Fitting a nanobody to an archaeal HEAT repeat protein

A glycine in one of the target's helices, with no side chain to cover the backbone, leaves a bare spot on the surface this binder faces. The target is a HEAT repeat domain-containing protein from a Candidatus Bathyarchaeota archaeon, possibly just one domain of it, and the binder is a nanobody (VHH). Nothing here is measured in a lab: structures and outcomes alike are computed.

Target sequence: MEKWQEELLELIRNNQFREVVNRAVKIAKETGRYDEVARFLIGAGSGAGCRDEESAIMLIQEAEKIARDATVRDLARRAITVIRS

Starting nanobody: EVQLQASGGGLVQPGGSLRLSCAASGITSDDYFTSWYRQAPGKQREVVATILEDDLTLYQDSVEGRFTISRDMAKNTVYLQMNSLKPEDTAVYFCNAITTDGTPKTYWGQGTQVTVSS

The predicted pose of the binder on its target:
């Protein structure tokens, strides 16, 4: 597990979802790993870490903005559709 | 066609352990998210554990420290190890997958019953 993944998971466990988004953006820019960070956010927003729809959408919408790969952006859009359905 | 099959449920006493398996077939990509869900009678389905890429894991607060999700890529199988089981863990357990290739779809397996009772 990489350091940036550990940092974001700790924020998720502490329900600090706005800070997850802020830190994810900085990490993506610093490391150049845009699509890796985006996929992390999609998984976290779609999974057990988020307690409500608002938090889940916050993470996944940021993943869509971060992503550079069209497939990852499309994954984010479809994950949002699943959550809102 | 993707098919998911959950198995390993049963009847156990409080404090007991069970290991659930979710065998996947038809998934041809490593780029997907897998979660375990549970649904008790009269309640909404809830997510209990998620495994991300690189085997990163997330848990619902009520099961963290007691449940462990893991994946065996060679077998296309995701596991849920459940320890220190409580009566409130009684539910039908389901696994799902969200694929990233082509048109993303959510797939649900048939559930497996877990009953925790004295």
């Amino acid at each position: 597990m990489e350091k940036w993944q550990e940092e974001l998971l700790e924020l998720i466990r502490n329900n600090q979802f706005r800070e997850v988004v802020n830190r994810a953006v900085k990490i993506a820019k610093e490391t150049g790993r845009y699509d890796e960070v985006a996929r992390f956010l999609i998984g976290a927003g779609s999974g057990a870490g988020c307690r409500d729809e608002e938090s889940a959408i916050m993470l996944i919408q940021e993943a869509e903005k971060i992503a550079r790969d069209a497939t990852v952006r499309d994954l984010a859009r479809r994950a949002i559709t699943v959550i809102r359905s | 066609e993707v098919q998911l099959q959950a198995s390993g449920g049963g009847l156990v006493q409080p404090g007991g352990s069970l290991r659930l398996s979710c065998a996947a077939s038809g998934i041809t990509s490593d780029d997907y998210f897998t979660s375990w869900y549970r649904q008790a009678p009269g309640k909404q389905r809830e997510v209990v554990a998620t495994i991300l890429e690189d085997d990163l894991t997330l848990y619902q607060d009520s099961v963290e420290g007691r449940f462990t999700i893991s994946r065996d890529m060679a077998k296309n199988t995701v596991y849920l190890q459940m320890n220190s089981l409580k009566p409130e863990d009684t539910a039908v357990y389901f696994c799902n997958a969200i694929t990233t290739d082509g048109t993303p779809k959510t797939y649900w397996g048939q559930g497996t019953q877990v009953t925790v009772s004295s």

Numbering runs sequentially along each chain and follows no antibody scheme. The glycine is target G43, and the binder covers it with F33 from CDR1 and L52 from CDR2. Binder V47 and T50 lie against the target loop at G47 and A48, while binder L56 and L58 reach the target's first helix. Binder E53, D61 and E64 form salt bridges with target R39, R51 and R13, respectively, and CDR3 rests on target L75 and R78.

Each step makes one or two substitutions in the working design, the best nanobody so far, and is compared with it.

Suppose E53N and L58Q are both present. Is the nanobody predicted to become a poorer binder? Yes, a far poorer one, and both are dropped. In CDR2, E53 pairs with target R39, and L58 packs against target L9, A44 and G49. The variant has no reliable docked structure. Removing a charge and making a hydrophobic contact polar could each hurt, and this step cannot separate the two.

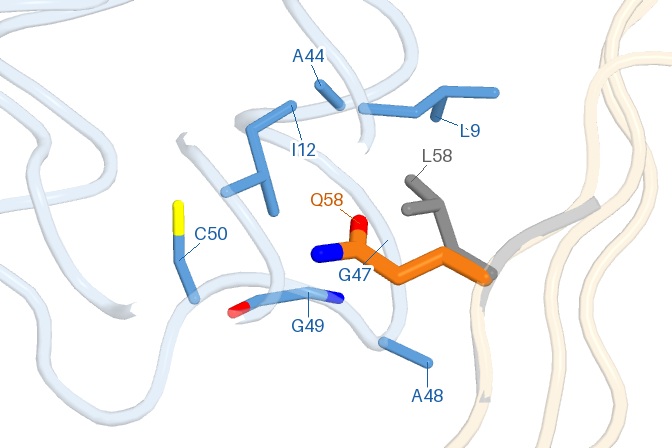
L58Q near target L9, A44 and G49, with the variant laid onto the earlier pose; the old side chain is gray, the new one orange and the target's residues blue. Dashes in these pictures mark polar contacts in a single prediction; a bond that most other predictions lack is treated as absent in the text.

Is predicted complex formation favored or disfavored by T100S? Neither, so the threonine stays. This CDR3 residue packs on target L75, whereas the smaller serine lies against target R39. Binder T57 gains a backbone hydrogen bond to target R13 and binder L58 reaches target A48, but binder F33 loses target I42. The gains and losses may simply cancel.

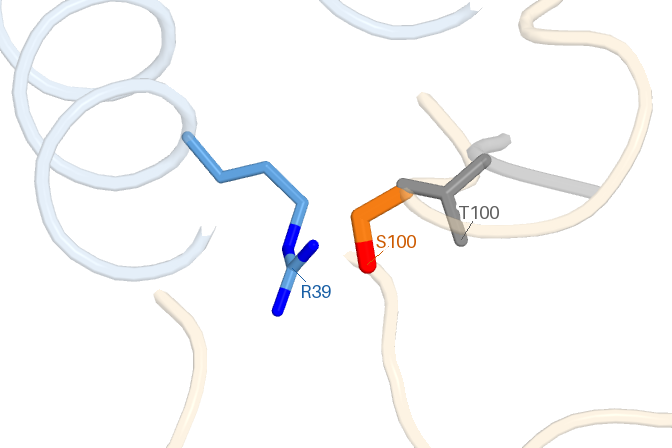
T100S beside target R39, with the old binder laid onto the new pose.

Does computed binding rise after L52E and E53H? No, it falls steeply, and the pair is discarded. These CDR2 neighbors normally cover target G43 and pair with target R39, but the variant cannot be placed with confidence. A charge now replaces the leucine over the glycine, and histidine is a poor partner for arginine. Either could be responsible.

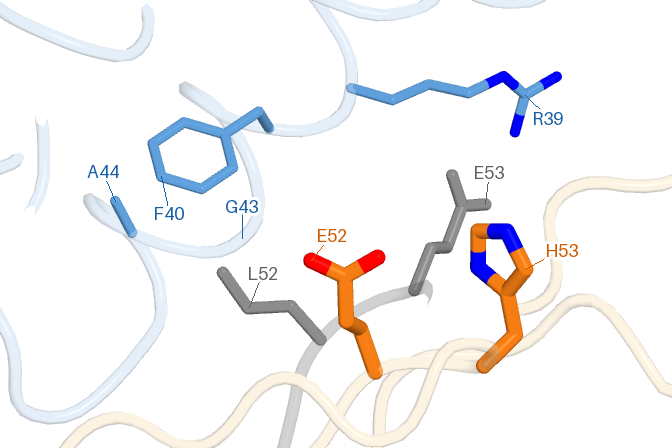
L52E and E53H near target R39, F40, G43 and A44.

Is the modelled interaction likely to be reinforced by D54E and T57L? No, it is likely to be badly undermined, so neither is kept. In CDR2, D54 hydrogen bonds to target Q5, and T57 only grazes target R13. With no dependable pose for the variant, these modest contacts leave the large loss unexplained.

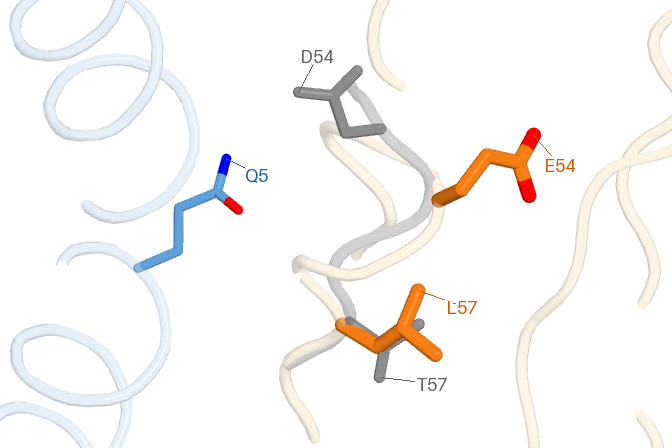
D54E and T57L, with target Q5 drawn and the variant laid onto the earlier pose.

Which label fits the prediction for L52E alone: beneficial, detrimental or neutral? Detrimental, and severely so; the leucine stays. With E53 left intact, this substitution is enough to lose a credible pose. Leucine lays a nonpolar surface over target G43, whereas glutamate would probably have to shed water there with no opposite charge to compensate.

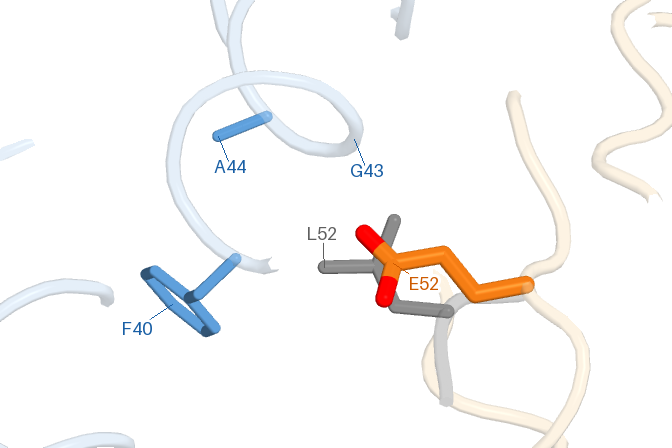
L52E beside target F40, G43 and A44.

Suppose D54E is present on its own. Is the nanobody expected to bind more poorly? No, about as well as before, and the working design is unchanged. Glutamate keeps the hydrogen bond to target Q5 but comes close to the like-charged target E2, while binder L58 picks up target A48. The earlier failure alongside T57L therefore seems to come from that leucine or from the combination.

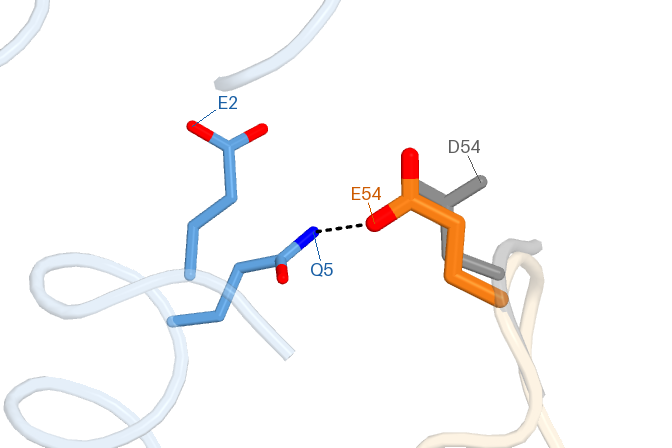
D54E with target E2 and Q5.

Does T106L favor or disfavor the modelled complex? Neither, and it is not adopted. At this CDR3 position, threonine just brushes target V82 and leucine packs against it. Binder D54, however, loses its hydrogen bond to target Q5. An added hydrophobic contact does not necessarily bring a net gain.

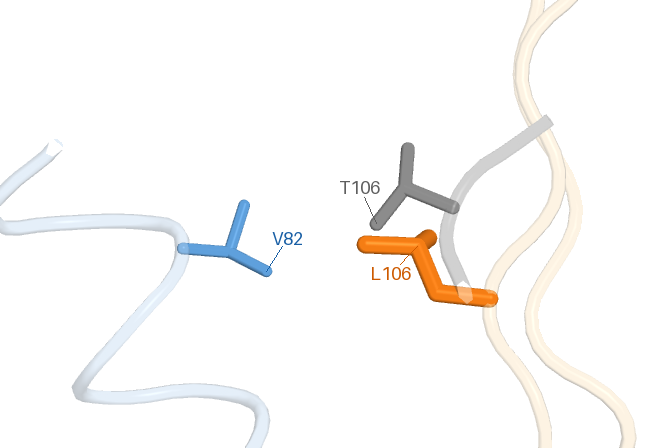
T106L beside target V82.

Does predicted binding rise after I98F? Yes, it rises, and F98 enters the working design. The isoleucine in CDR3 hardly reaches target S46 and L75, whereas phenylalanine packs on target L75 and A79. The longer, flat side chain probably fills space over this nonpolar helix face that isoleucine leaves open.

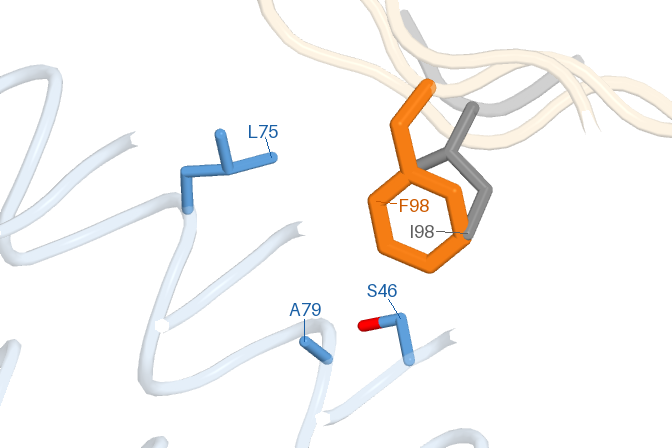
I98F among target S46, L75 and A79.

Is L56I likely to reinforce the computed interaction? Yes, and it is carried forward. Both side chains at this CDR2 position pack on target M1, Q5, L9 and F40, so the local contacts do not explain the gain. In CDR3, F98 adds target V82, and P104 trades packing on target R78 for target D74. Isoleucine branches closer to the backbone and may subtly change how the nanobody sits.

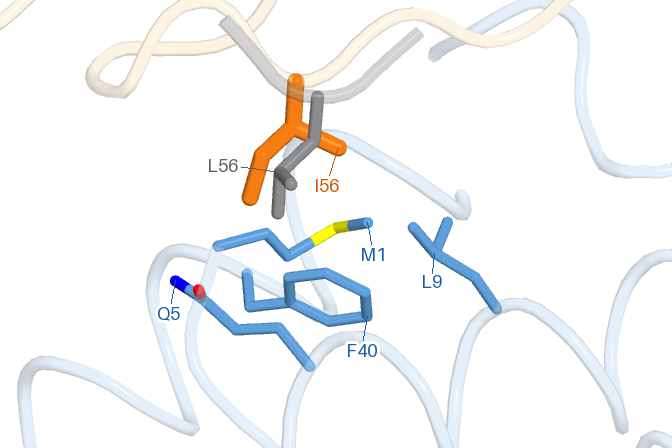
L56I among target M1, Q5, L9 and F40.

Is L58V predicted to be beneficial, detrimental or neutral? Strongly detrimental, so L58 remains. Leucine packs on target L9, A44, A48 and G49, while valine makes only glancing contact with L9, A48 and G49. Binder P104 also leaves target T71 and D74 for R78. Valine is still hydrophobic, which suggests that this spot needs leucine's reach as well as its nonpolar character.

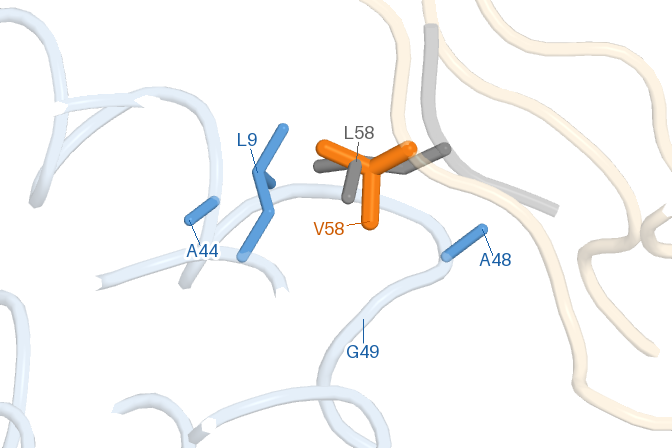
L58V among target L9, A44, A48 and G49.

Suppose T50N and I56L are made together. Is the result expected to be a poorer binder? Yes, a much poorer one, with no trustworthy pose, and both are dropped. In CDR2, T50 packs on target G47 and hydrogen bonds to the backbone of target A48, while I56 contacts target M1, Q5, L9 and F40. Earlier designs dock with L56, so suspicion falls on asparagine fitting the loop badly, although T50N is not tested alone.

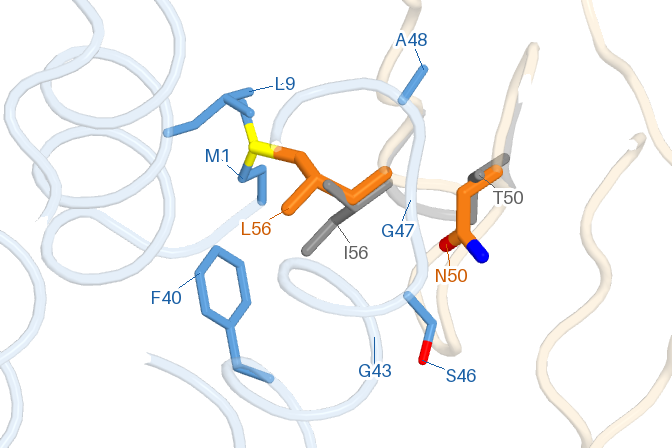
T50N and I56L near target M1, L9, F40, G47 and A48.

Is predicted complex formation favored or disfavored by D54Y with T106S? Heavily disfavored, and the working design stands. Binder D54 hydrogen bonds to target Q5, and binder T106 lightly touches target R78 and V82. The variant has no convincing docked position, so it is unclear whether the bulky tyrosine, the smaller serine or both are at fault.

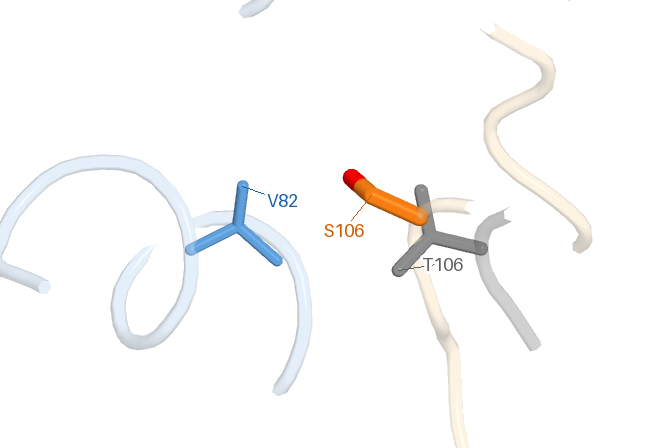
T106S near target V82, with the variant laid onto the earlier pose.

Does modelled binding rise after T106R? No, it falls sharply, and T106 is retained. Threonine only skims target R78 and V82, yet with arginine the nanobody has no reliable placement. Since leucine is tolerated here in an earlier design, positive charge near target R78 or the extra length may be the trouble.

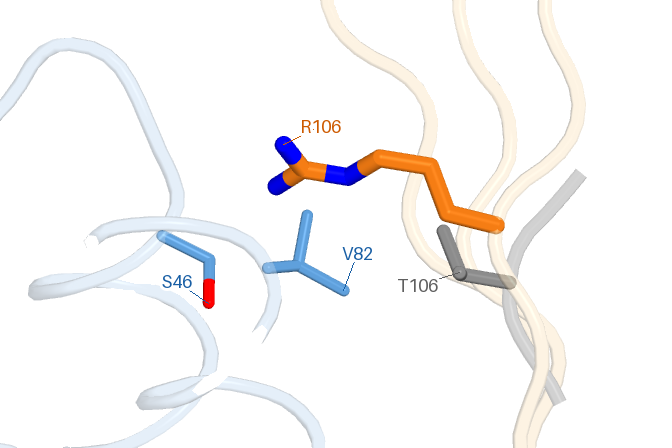
T106R near target S46 and V82.

Are G102P and P104A likely to reinforce the predicted interaction? Yes, and both join the working design. In CDR3, G102 grazes target T71, while P102 has no lasting contact. Binder P104 packs on target T71, D74 and L75 and makes a backbone hydrogen bond to R78, which A104 merely brushes.

The backbone of binder T99 now bonds to target R78, while binder I56 and T100 stop packing on target F40 and L75, respectively. With so much packing lost, the gain may come from a better loop shape as the proline moves. Neither substitution can be credited separately.

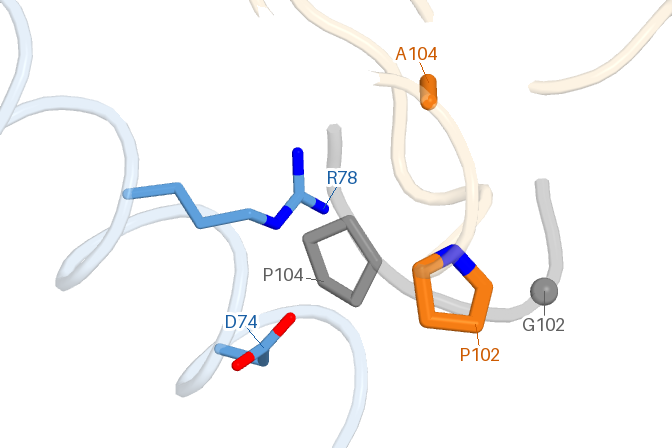
G102P and P104A with target D74 and R78, the old binder laid onto the new pose.

Which label suits D31I in the prediction: beneficial, detrimental or neutral? Neutral, so it is set aside. In CDR1, D31 lies against target R39, whereas isoleucine makes no stable contact. Neighboring Y32 now hydrogen bonds to the backbone of target R39 and packs on target I42 and L75. Binder F33 loses target I42 and binder F98 loses target V82, which may offset those gains.

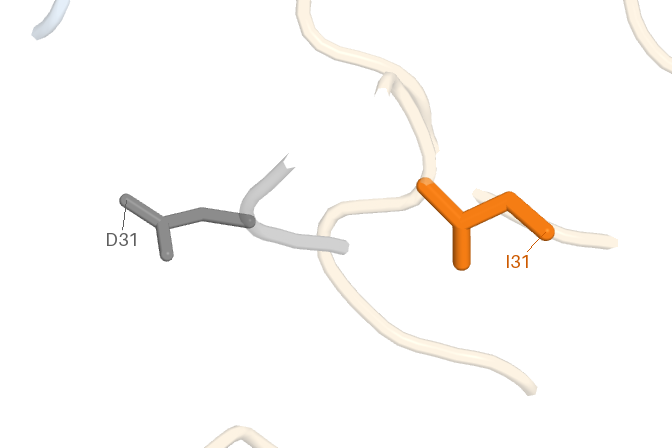
D31I, with the old binder laid onto the new pose and no target residue close enough to draw.

Suppose D54Y and T106S are made in the current working design. Is it predicted to become a poorer binder? Yes, though the loss is smaller than before, and the pair is again rejected. At binder position 54, aspartate and tyrosine both only graze target Q5. Binder T106 has no steady partner, and serine just brushes target V82. These faint contacts do not account for the decline.

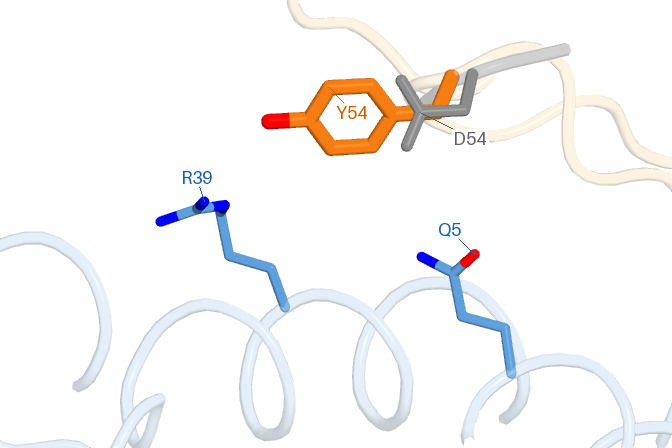
D54Y near target Q5 and R39.

Do Y32F and T100A favor or disfavor the computed complex? Neither, and the pair is not kept. Binder Y32 has no consistent contact, while F32 packs on target R39, T71 and L75. Binder T100 lightly touches target T71, L75 and R78, and alanine keeps only the faint contacts with T71 and R78. Both substitutions may matter little, or one may mask the other.

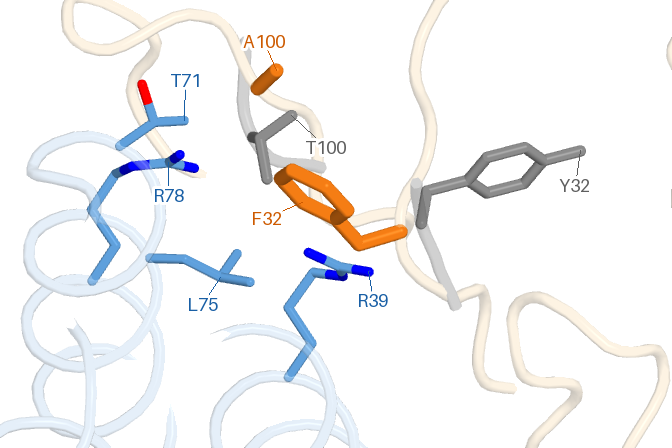
Y32F and T100A among target R39, T71, L75 and R78.

Does predicted binding rise after F33A and T57A? No, it falls, and both are discarded. Binder F33 packs on target I42 and G43, where alanine makes no steady contact. Position 57 swaps a slight touch on target R13 for one on target L9. Binder I56 regains target F40 and binder E64 pairs with target R13, but that is not enough. Losing the ring is the likelier cause, though it is not isolated.

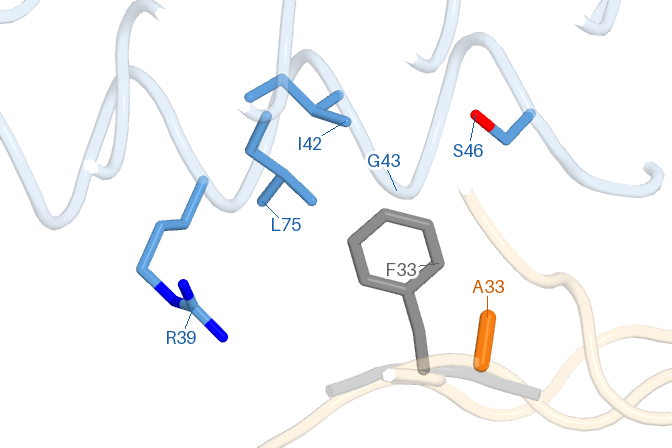
F33A near target R39, I42, G43, S46 and L75.

Is the modelled interaction likely to be reinforced by D31I with Y32F? Yes, and both are kept. Binder position 31 gives up its contact with target R39, while F32, unlike the tyrosine, packs on target R39 and I42. Binder I56 gains target F40, L58 gains target I12, and E64 pairs with target R13. Binder F33, I56 and F98 lose target I42, M1 and V82, respectively.

D31I alone is neutral, as is Y32F with T100A. The two CDR1 substitutions may cooperate to seat the ring, but without Y32F alone that remains an inference.

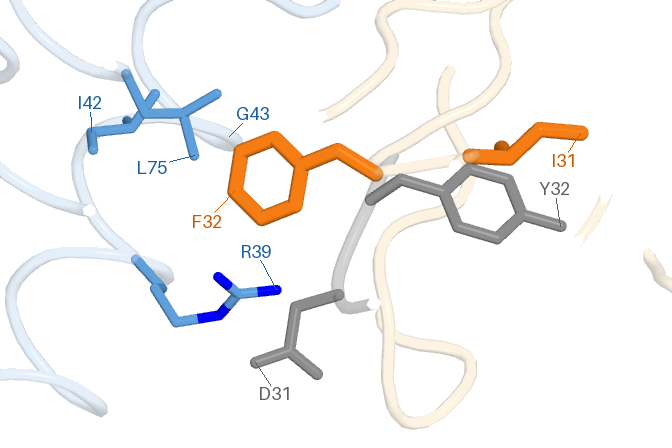
D31I and Y32F near target R39, I42, G43 and L75.

This is the best design overall. It carries D31I, Y32F, L56I, I98F, G102P and P104A, has a confidently modelled interface, and is predicted to bind far better than the starting nanobody.

Final nanobody: EVQLQASGGGLVQPGGSLRLSCAASGITSDIFFTSWYRQAPGKQREVVATILEDDITLYQDSVEGRFTISRDMAKNTVYLQMNSLKPEDTAVYFCNAFTTDPTAKTYWGQGTQVTVSS

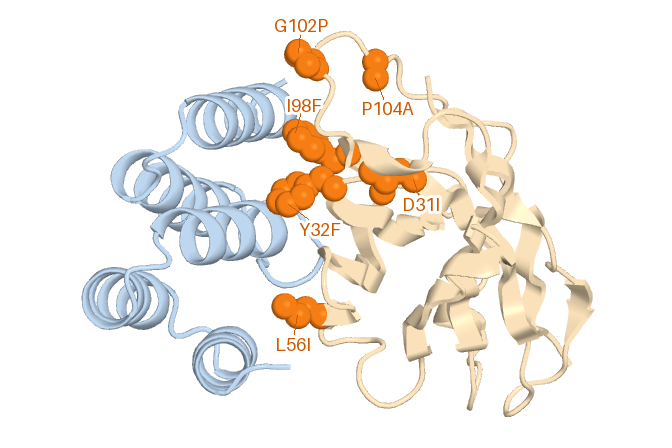
The whole final complex, with the target pale blue, the binder pale orange and the side chains that differ from the start shown as orange spheres.

The predictions favor well-fitted hydrophobic side chains over this target's small residues and nonpolar patches. The clearest evidence comes from single substitutions in the binder: leucine over glutamate at 52, against target G43; leucine over valine at 58, against target L9, A44 and the A48 loop; isoleucine over leucine at 56, against target Q5, L9 and F40; and phenylalanine over isoleucine at 98, against target L75 and A79.

With less certainty, they favor phenylalanines at binder positions 32 and 33 along the target helix from R39 to S46, with isoleucine at 31, and threonine at 50 bonding to the target's loop backbone. In CDR3 they prefer P102 with A104, an arrangement in which the backbone of binder T99 meets target R78. Acidic binder residues at 53, 61 and 64 pair with target R39, R51 and R13 in the final model, though none is tested individually.

The predictions argue against a negative charge at binder position 52, a shorter side chain at 58 and arginine at 106. They also warrant caution with E53N, E53H, T50N, T57L, F33A and D54Y, each of which appears only in losing pairs. Added contacts alone are a weak guide here, since the predicted gains seem to depend on side-chain shape and on how the loops sit against the target.